# Substitutions in an antibody Fv against a DUF3240 protein

The target is a DUF3240 domain-containing protein from Gammaproteobacteria: MNSDQQLLVLSVPPALEDSLVDWLLENENCAGFTSSLAYGHSHNTQNYNLTEQVTGRQKRIQFQLFGNSQANRAIINGLENEYKNSGLHYWLMPVIEEGRL

The starting Fv is: VH: DVQLQESGPSLVKPSQTLSLTCSVTGDFISRKRQSWIRKFPGNRLEYMGFVRFYYYIYYNPSLKSRISITRDTSKNQYYLDLNSVTTEDTATYYCANGRRGYWGQGTLVTVSA VL: DIVLTQSPATLSVTPGNSVSLSCRASQSAFPILHWYQQKSHESPRLLIKYAENRVSGIPSRFSGSGSGTDFTLSINSVETEDFGMYFCQQGIRRQHTFGGGTKLEIK

Numbering is sequential along each chain, not by an antibody scheme. Antibody residues are marked heavy or light; all others are the target's.

The site has an acidic helical face, where Asp18, Asp22 and Glu26 pair with antibody arginines. Beside it, the light chain covers Ala15, Leu16 and the stretch from Glu82 to Ser86. The structures and binding effects described here, however plausible, are computed rather than measured.

## Light Ile30

The first variant has isoleucine in place of light Phe30, a CDR-L1 residue with no lasting target contact. It underperforms in silico, so the starting Fv remains the template, the best design so far. The variant cannot be placed reliably on the target, leaving the cause open.

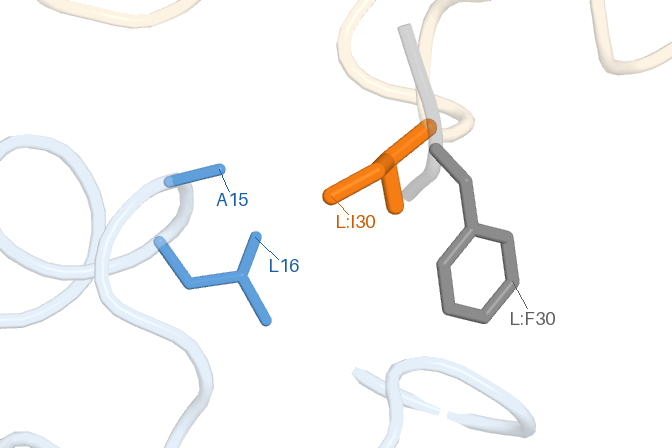
Isoleucine in place of light Phe30 near Ala15 and Leu16, with the old side chain gray, the new orange and target residues blue. These views use one predicted model apiece and draw its polar contacts as dashes; the text goes by what most predictions agree on, which may be fewer bonds.

## Heavy Leu99 and Lys100, light Trp50 and Tyr91

Leucine replaces heavy Arg99, which lies against Trp23 and pairs with Glu26, and lysine replaces heavy Arg100, a partner of Glu82. Tryptophan replaces light Tyr50, which contacts Leu16, Ser19, Glu82 and Tyr83, and tyrosine replaces the unengaged light Gly91. The set is predicted to impair binding and is dropped. Without a trustworthy pose, the contacts offer no explanation.

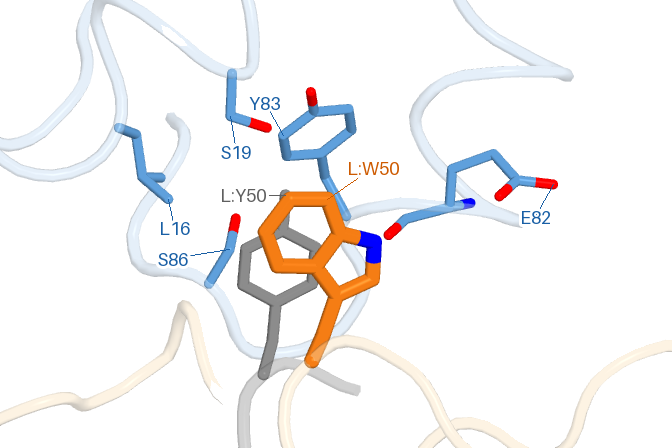
Tryptophan in place of light Tyr50, with Leu16, Ser19, Glu82 and Tyr83.

## Heavy Lys33, light Tyr30

Here we have lysine in place of heavy Arg33, which salt-bridges Asp22 from CDR-H1, and tyrosine in place of the unengaged light Phe30. This variant outperforms the template in silico and succeeds it.

The lysine keeps the bridge and adds a backbone hydrogen bond to Glu26. The tyrosine hydrogen-bonds to the Lys84 backbone and rests on Asn85. Elsewhere, heavy Arg52 gains a bridge to Glu26, and light Glu52 one to Lys84. The richer polar network probably helps, though either substitution could be responsible.

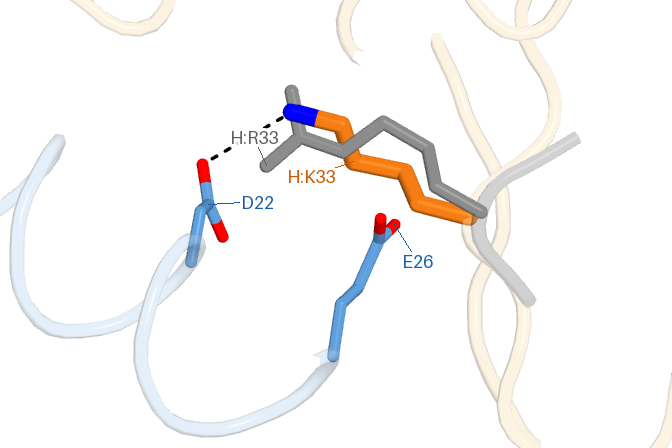
Lysine in place of heavy Arg33 beside Asp22 and Glu26, with the old binder superposed on the new pose.

## Heavy Tyr100

Next comes tyrosine in place of heavy Arg100 in CDR-H3, which by now only grazes Glu26. The substitution is predicted to stabilize the complex greatly and is carried forward.

The tyrosine merely brushes Glu82, but heavy Lys32 now packs against Glu26 and heavy Arg99 against Asp22. Perhaps removing a poorly paired positive charge lets these basic residues settle; the ring's own contact hardly explains the gain.

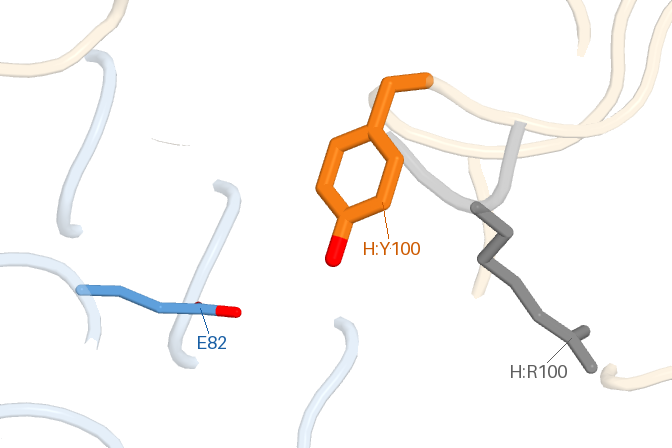
Tyrosine in place of heavy Arg100 near Glu82, with the old binder overlaid on the new pose.

## Heavy Arg33 and Gln54, light Phe32 and Thr93

Arginine returns in place of heavy Lys33, the partner of Asp22 and Glu26, and glutamine replaces the unengaged heavy Tyr54. Phenylalanine replaces light Ile32, which lies on Ser19 and Tyr83, and threonine replaces light Arg93, which skims Ala15. In silico, the variant underperforms badly.

The arginine holds Asp22 without the Glu26 hydrogen bond, and heavy Lys32 and heavy Arg99 also lose Glu26 contacts. A looser grip on that glutamate is a likely cause.

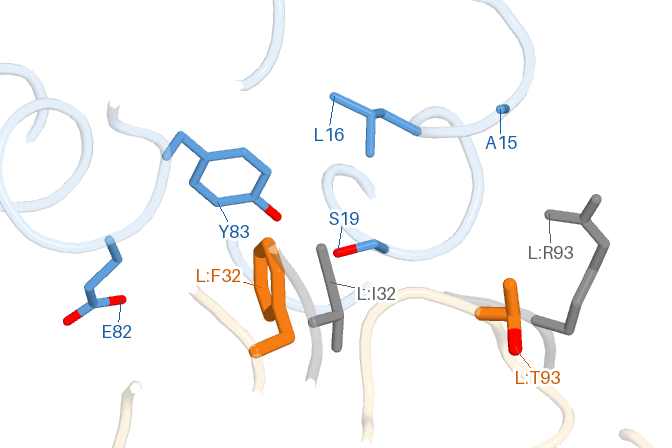
Phenylalanine in place of light Ile32 and threonine in place of light Arg93, with Ala15, Ser19 and Tyr83.

## Light Gln30 and Pro50

Glutamine stands in place of light Tyr30, which contacts Lys84 and Asn85, and proline in place of light Tyr50, which rests on Glu82. The pair is predicted to destabilize the complex.

Glutamine bonds to the Asn85 backbone, but proline scarcely reaches Asn81 and Glu82, and light Lys49 loses its Glu82 bridge. New CDR-H3 contacts with Glu82 apparently cannot make up for that bridge and two aromatic rings.

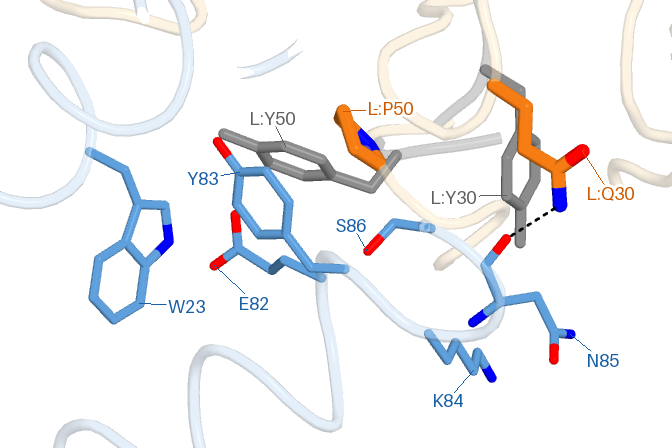
Glutamine in place of light Tyr30 and proline in place of light Tyr50, with Trp23 and Glu82 through Ser86.

## Heavy Ala98 and Lys99, light Tyr32 and Pro50

Alanine replaces heavy Gly98, at the fringe of Glu26, and lysine replaces heavy Arg99, which engages Asp22, Trp23 and Glu26. Tyrosine replaces light Ile32, on Ser19 and Tyr83, and proline replaces light Tyr50, on Glu82. Binding is predicted to be severely impaired. No dependable pose emerges, so the damage cannot be traced.

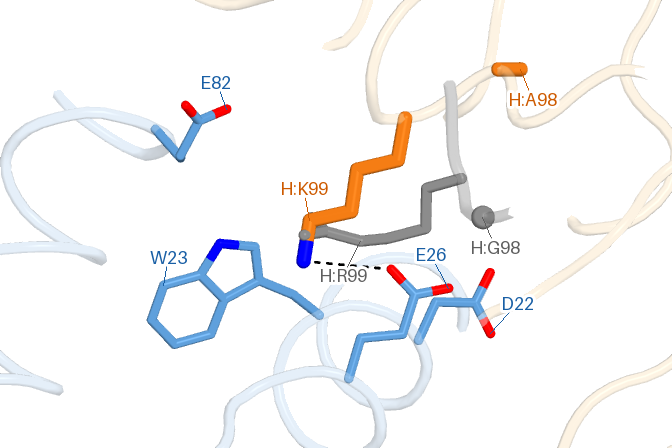
Alanine in place of heavy Gly98 and lysine in place of heavy Arg99, with Asp22, Trp23 and Glu26.

## Heavy Asp98 and Gly99, light Ile30 and Pro52

Aspartate replaces heavy Gly98, near Glu26, and glycine replaces heavy Arg99, on Asp22, Trp23 and Glu26. Isoleucine replaces light Tyr30, on Lys84 and Asn85, and proline replaces light Glu52, now just grazing Lys84. This variant underperforms in silico.

Neither new heavy residue holds the target, while the isoleucine lies on Ser86. Losing the CDR-H3 grip on the helix plausibly outweighs the contacts the light chain gains.

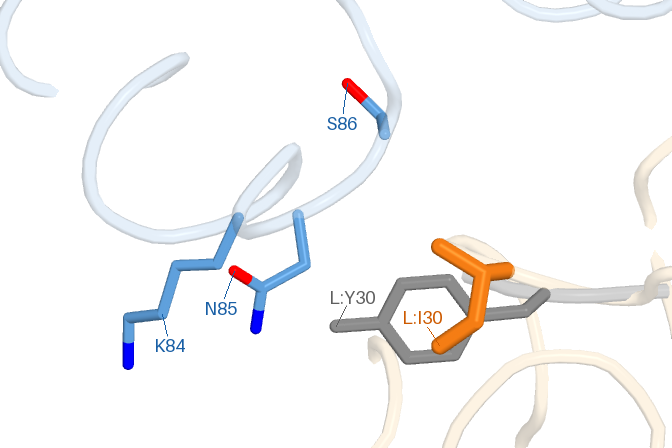
Isoleucine in place of light Tyr30, with Lys84, Asn85 and Ser86.

## Heavy Val99 and Val100, light Val32 and Val92

Valine goes in place of four residues: heavy Arg99, on Asp22, Trp23 and Glu26; heavy Tyr100, brushing Glu82; light Ile32, on Ser19 and Tyr83; and light Ile92, on Leu16. The combination is predicted to improve binding and becomes the template.

Heavy Val99 still packs against Asp22 and Glu26 and keeps the backbone hydrogen bond, so the salt bridge seems dispensable here. Heavy Val100 makes no lasting contact, light Val32 retains Tyr83, and light Val92 skims Ala15 and Ser19. Light Tyr30 trades Lys84 and Asn85 for Pro13, Ala15 and Leu16. Covering that nonpolar patch may supply the gain, but no single valine can be credited.

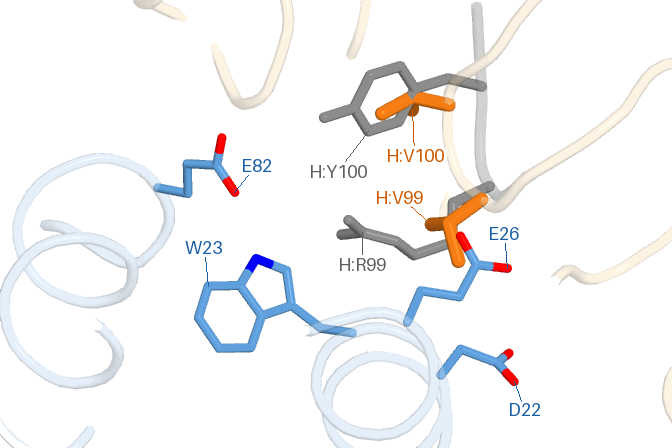
Valines in place of heavy Arg99 and heavy Tyr100, with Asp22, Trp23, Glu26 and Glu82.

## Heavy Asn98 and Asn99, light Trp50 and Arg53

Asparagines replace heavy Gly98, near Glu26, and heavy Val99, on Asp22 and Glu26. Tryptophan replaces light Tyr50, now against Trp23, Glu82 and Tyr83, and arginine replaces light Asn53, which bonds to the Asn81 backbone. The prediction is a strongly destabilized complex, with a geometry too uncertain to interpret.

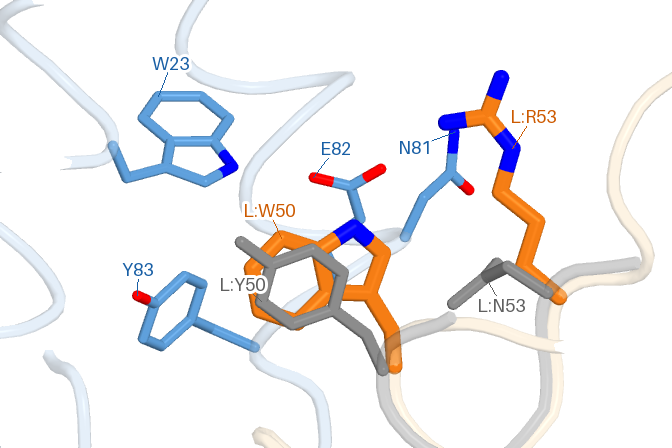
Tryptophan in place of light Tyr50 and arginine in place of light Asn53, overlaid on the template's pose by Trp23, Asn81, Glu82 and Tyr83.

## Heavy Tyr53 and Leu98, light Gly31 and Phe50

Tyrosine replaces heavy Phe53 and leucine replaces heavy Gly98, which graze Leu25 and Glu26 respectively. Glycine replaces light Pro31, on Tyr83 and Ser86, and phenylalanine replaces light Tyr50, on Trp23, Glu82 and Tyr83. The variant underperforms by a wide margin in silico.

The leucine and glycine are disengaged, the phenylalanine misses Trp23, light Val32 leaves Tyr83, and heavy Val99 loses its backbone bond. The cost probably comes from both chains.

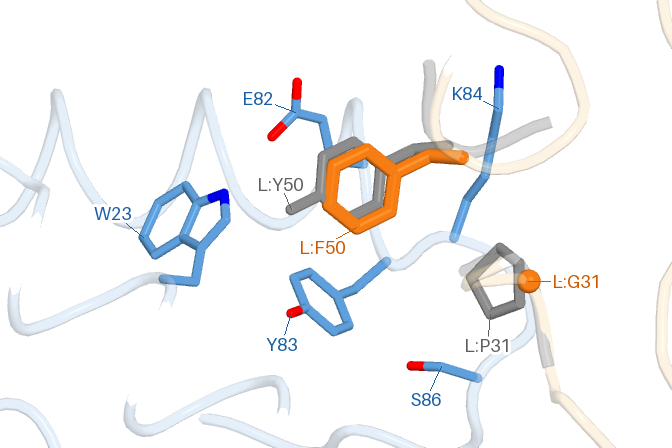
Glycine in place of light Pro31 and phenylalanine in place of light Tyr50, with Trp23, Glu82, Tyr83 and Ser86.

## Heavy Phe33, light Glu50, Ile53 and Ser91

Phenylalanine replaces heavy Lys33, the partner of Asp22. Glutamate replaces light Tyr50, on Trp23, Glu82 and Tyr83; isoleucine replaces light Asn53, bonded to Asn81; and serine replaces light Gly91, near Ser19. Together they are predicted to impair binding sharply.

The phenylalanine packs along the helix, but Asp22 loses its bridges to both heavy 33 and heavy Arg52, and the new glutamate sits close to Glu82. Unpaired and repelling negative charges are the likely trouble.

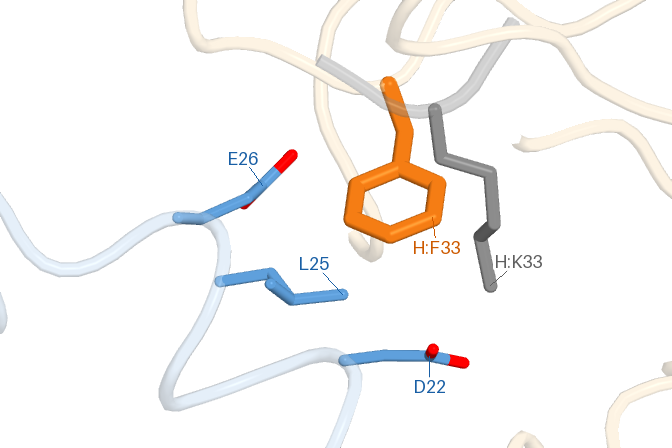
Phenylalanine in place of heavy Lys33, with Asp22, Leu25 and Glu26.

## Light Tyr91

This variant has only tyrosine in place of light Gly91, which skims Ser19 from CDR-L3. It underperforms in silico. The ring packs against Asp22 and hydrogen-bonds to it, yet heavy Arg52 loses its packing with Glu26. The added bulk may disturb an already well-served part of the helix.

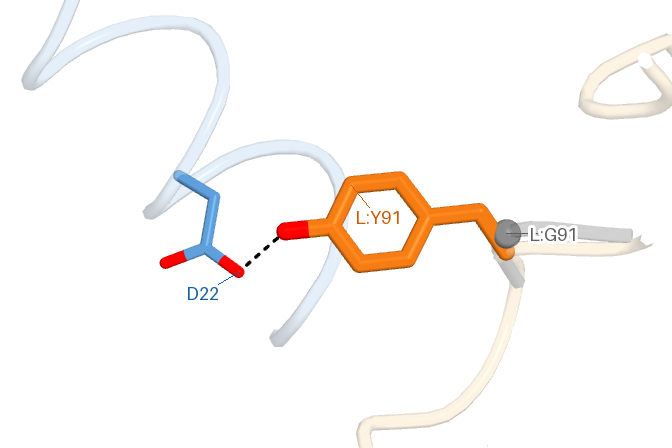
Tyrosine in place of light Gly91, with Asp22.

## Heavy Lys52 and Asp98

Lysine goes in place of heavy Arg52, which lies on Leu25 and bridges both Asp22 and Glu26, and aspartate in place of heavy Gly98, near Glu26. A large destabilization is predicted, and the pose is unresolved. Lysine may fail to span two carboxylates as a guanidinium can, or the aspartate may repel Glu26; both are conjecture.

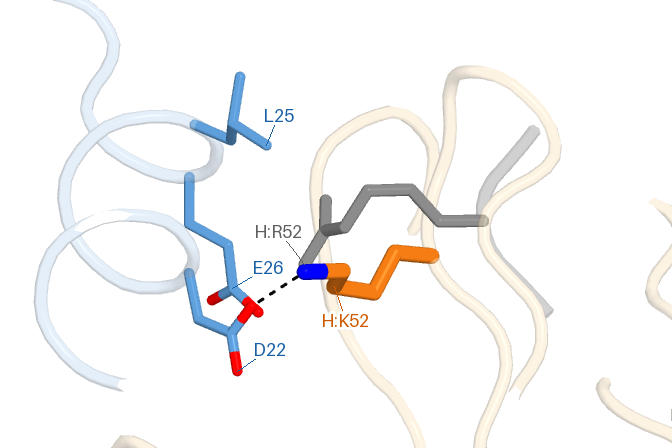
Lysine in place of heavy Arg52, with Asp22, Leu25 and Glu26.

## Heavy Asn33 and Asp98

Aspartate again replaces heavy Gly98 beside Glu26, now with asparagine in place of heavy Lys33, which holds Asp22 and Glu26. The pair is predicted to impair binding greatly.

Asparagine hydrogen-bonds to Glu26 but forfeits the Asp22 bridge, the aspartate finds no partner, and heavy Val99 loses its backbone bond. Shifting the charge toward negative probably suits this acidic face poorly.

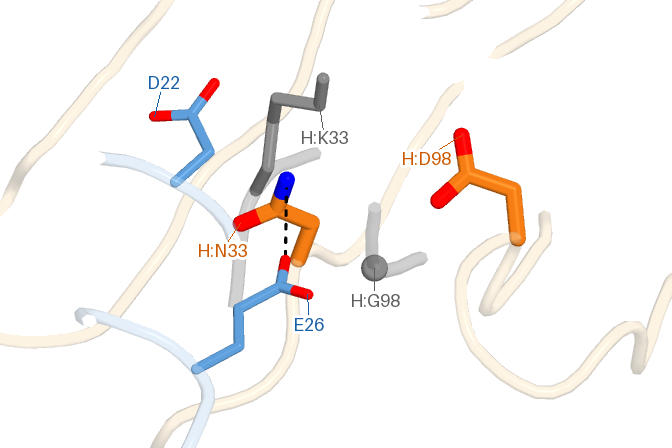
Asparagine in place of heavy Lys33 and aspartate in place of heavy Gly98, with Asp22 and Glu26.

## Heavy Asn31

Asparagine stands in place of heavy Arg31, in glancing contact with Leu25 and Glu26. Predicted binding is essentially unchanged, and the template stays. The asparagine is just as peripheral, suggesting that charge matters little here.

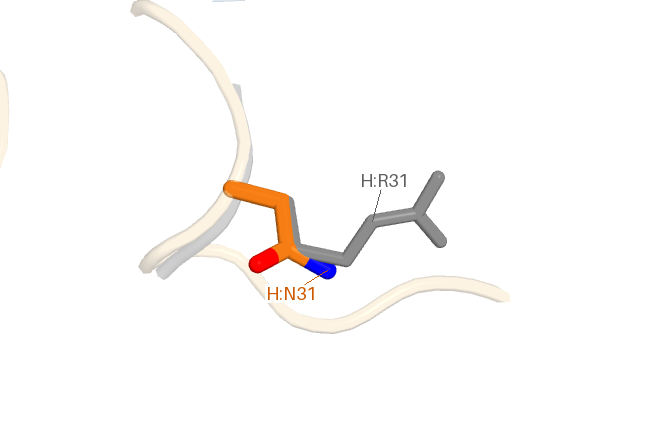
Asparagine in place of heavy Arg31, with no target residue near enough to draw.

## The resulting Fv and what the predictions favor

The best design is the four-valine variant: VH: DVQLQESGPSLVKPSQTLSLTCSVTGDFISRKKQSWIRKFPGNRLEYMGFVRFYYYIYYNPSLKSRISITRDTSKNQYYLDLNSVTTEDTATYYCANGVVGYWGQGTLVTVSA VL: DIVLTQSPATLSVTPGNSVSLSCRASQSAYPVLHWYQQKSHESPRLLIKYAENRVSGIPSRFSGSGSGTDFTLSINSVETEDFGMYFCQQGVRRQHTFGGGTKLEIK

It carries Lys33, Val99 and Val100 in the heavy chain and Tyr30, Val32 and Val92 in the light. It far outperforms the starting Fv in silico, with a confidently modelled interface.

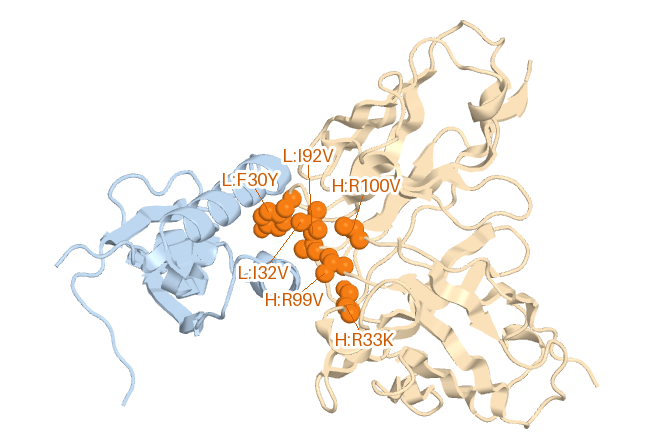
The whole final complex, target pale blue and binder pale orange, with side chains that differ from the start as orange spheres.

The predictions favor positive charge aimed directly at Asp22 and Glu26: arginine at heavy 52 bridging both, and lysine at heavy 33 bridging Asp22. Heavy 99 can be a valine that packs there and keeps its backbone bond, and heavy 100 does better uncharged.

On the light chain, they favor tyrosine at 30 over Pro13, Ala15 and Leu16, proline at 31 and valine at 32 against Tyr83, and tyrosine at 50 across Trp23, Glu82 and Tyr83. Light Lys49, light Glu52 and light Asn53 add polar links to Glu82, Lys84 and Asn81.

They disfavor acidic side chains near Glu26 or Glu82, loss of the Asp22 bridges, and bulk at light 91. Every variant replacing heavy Gly98 or light Tyr50 also underperforms in silico, though always alongside other substitutions, so keeping those two is a precaution.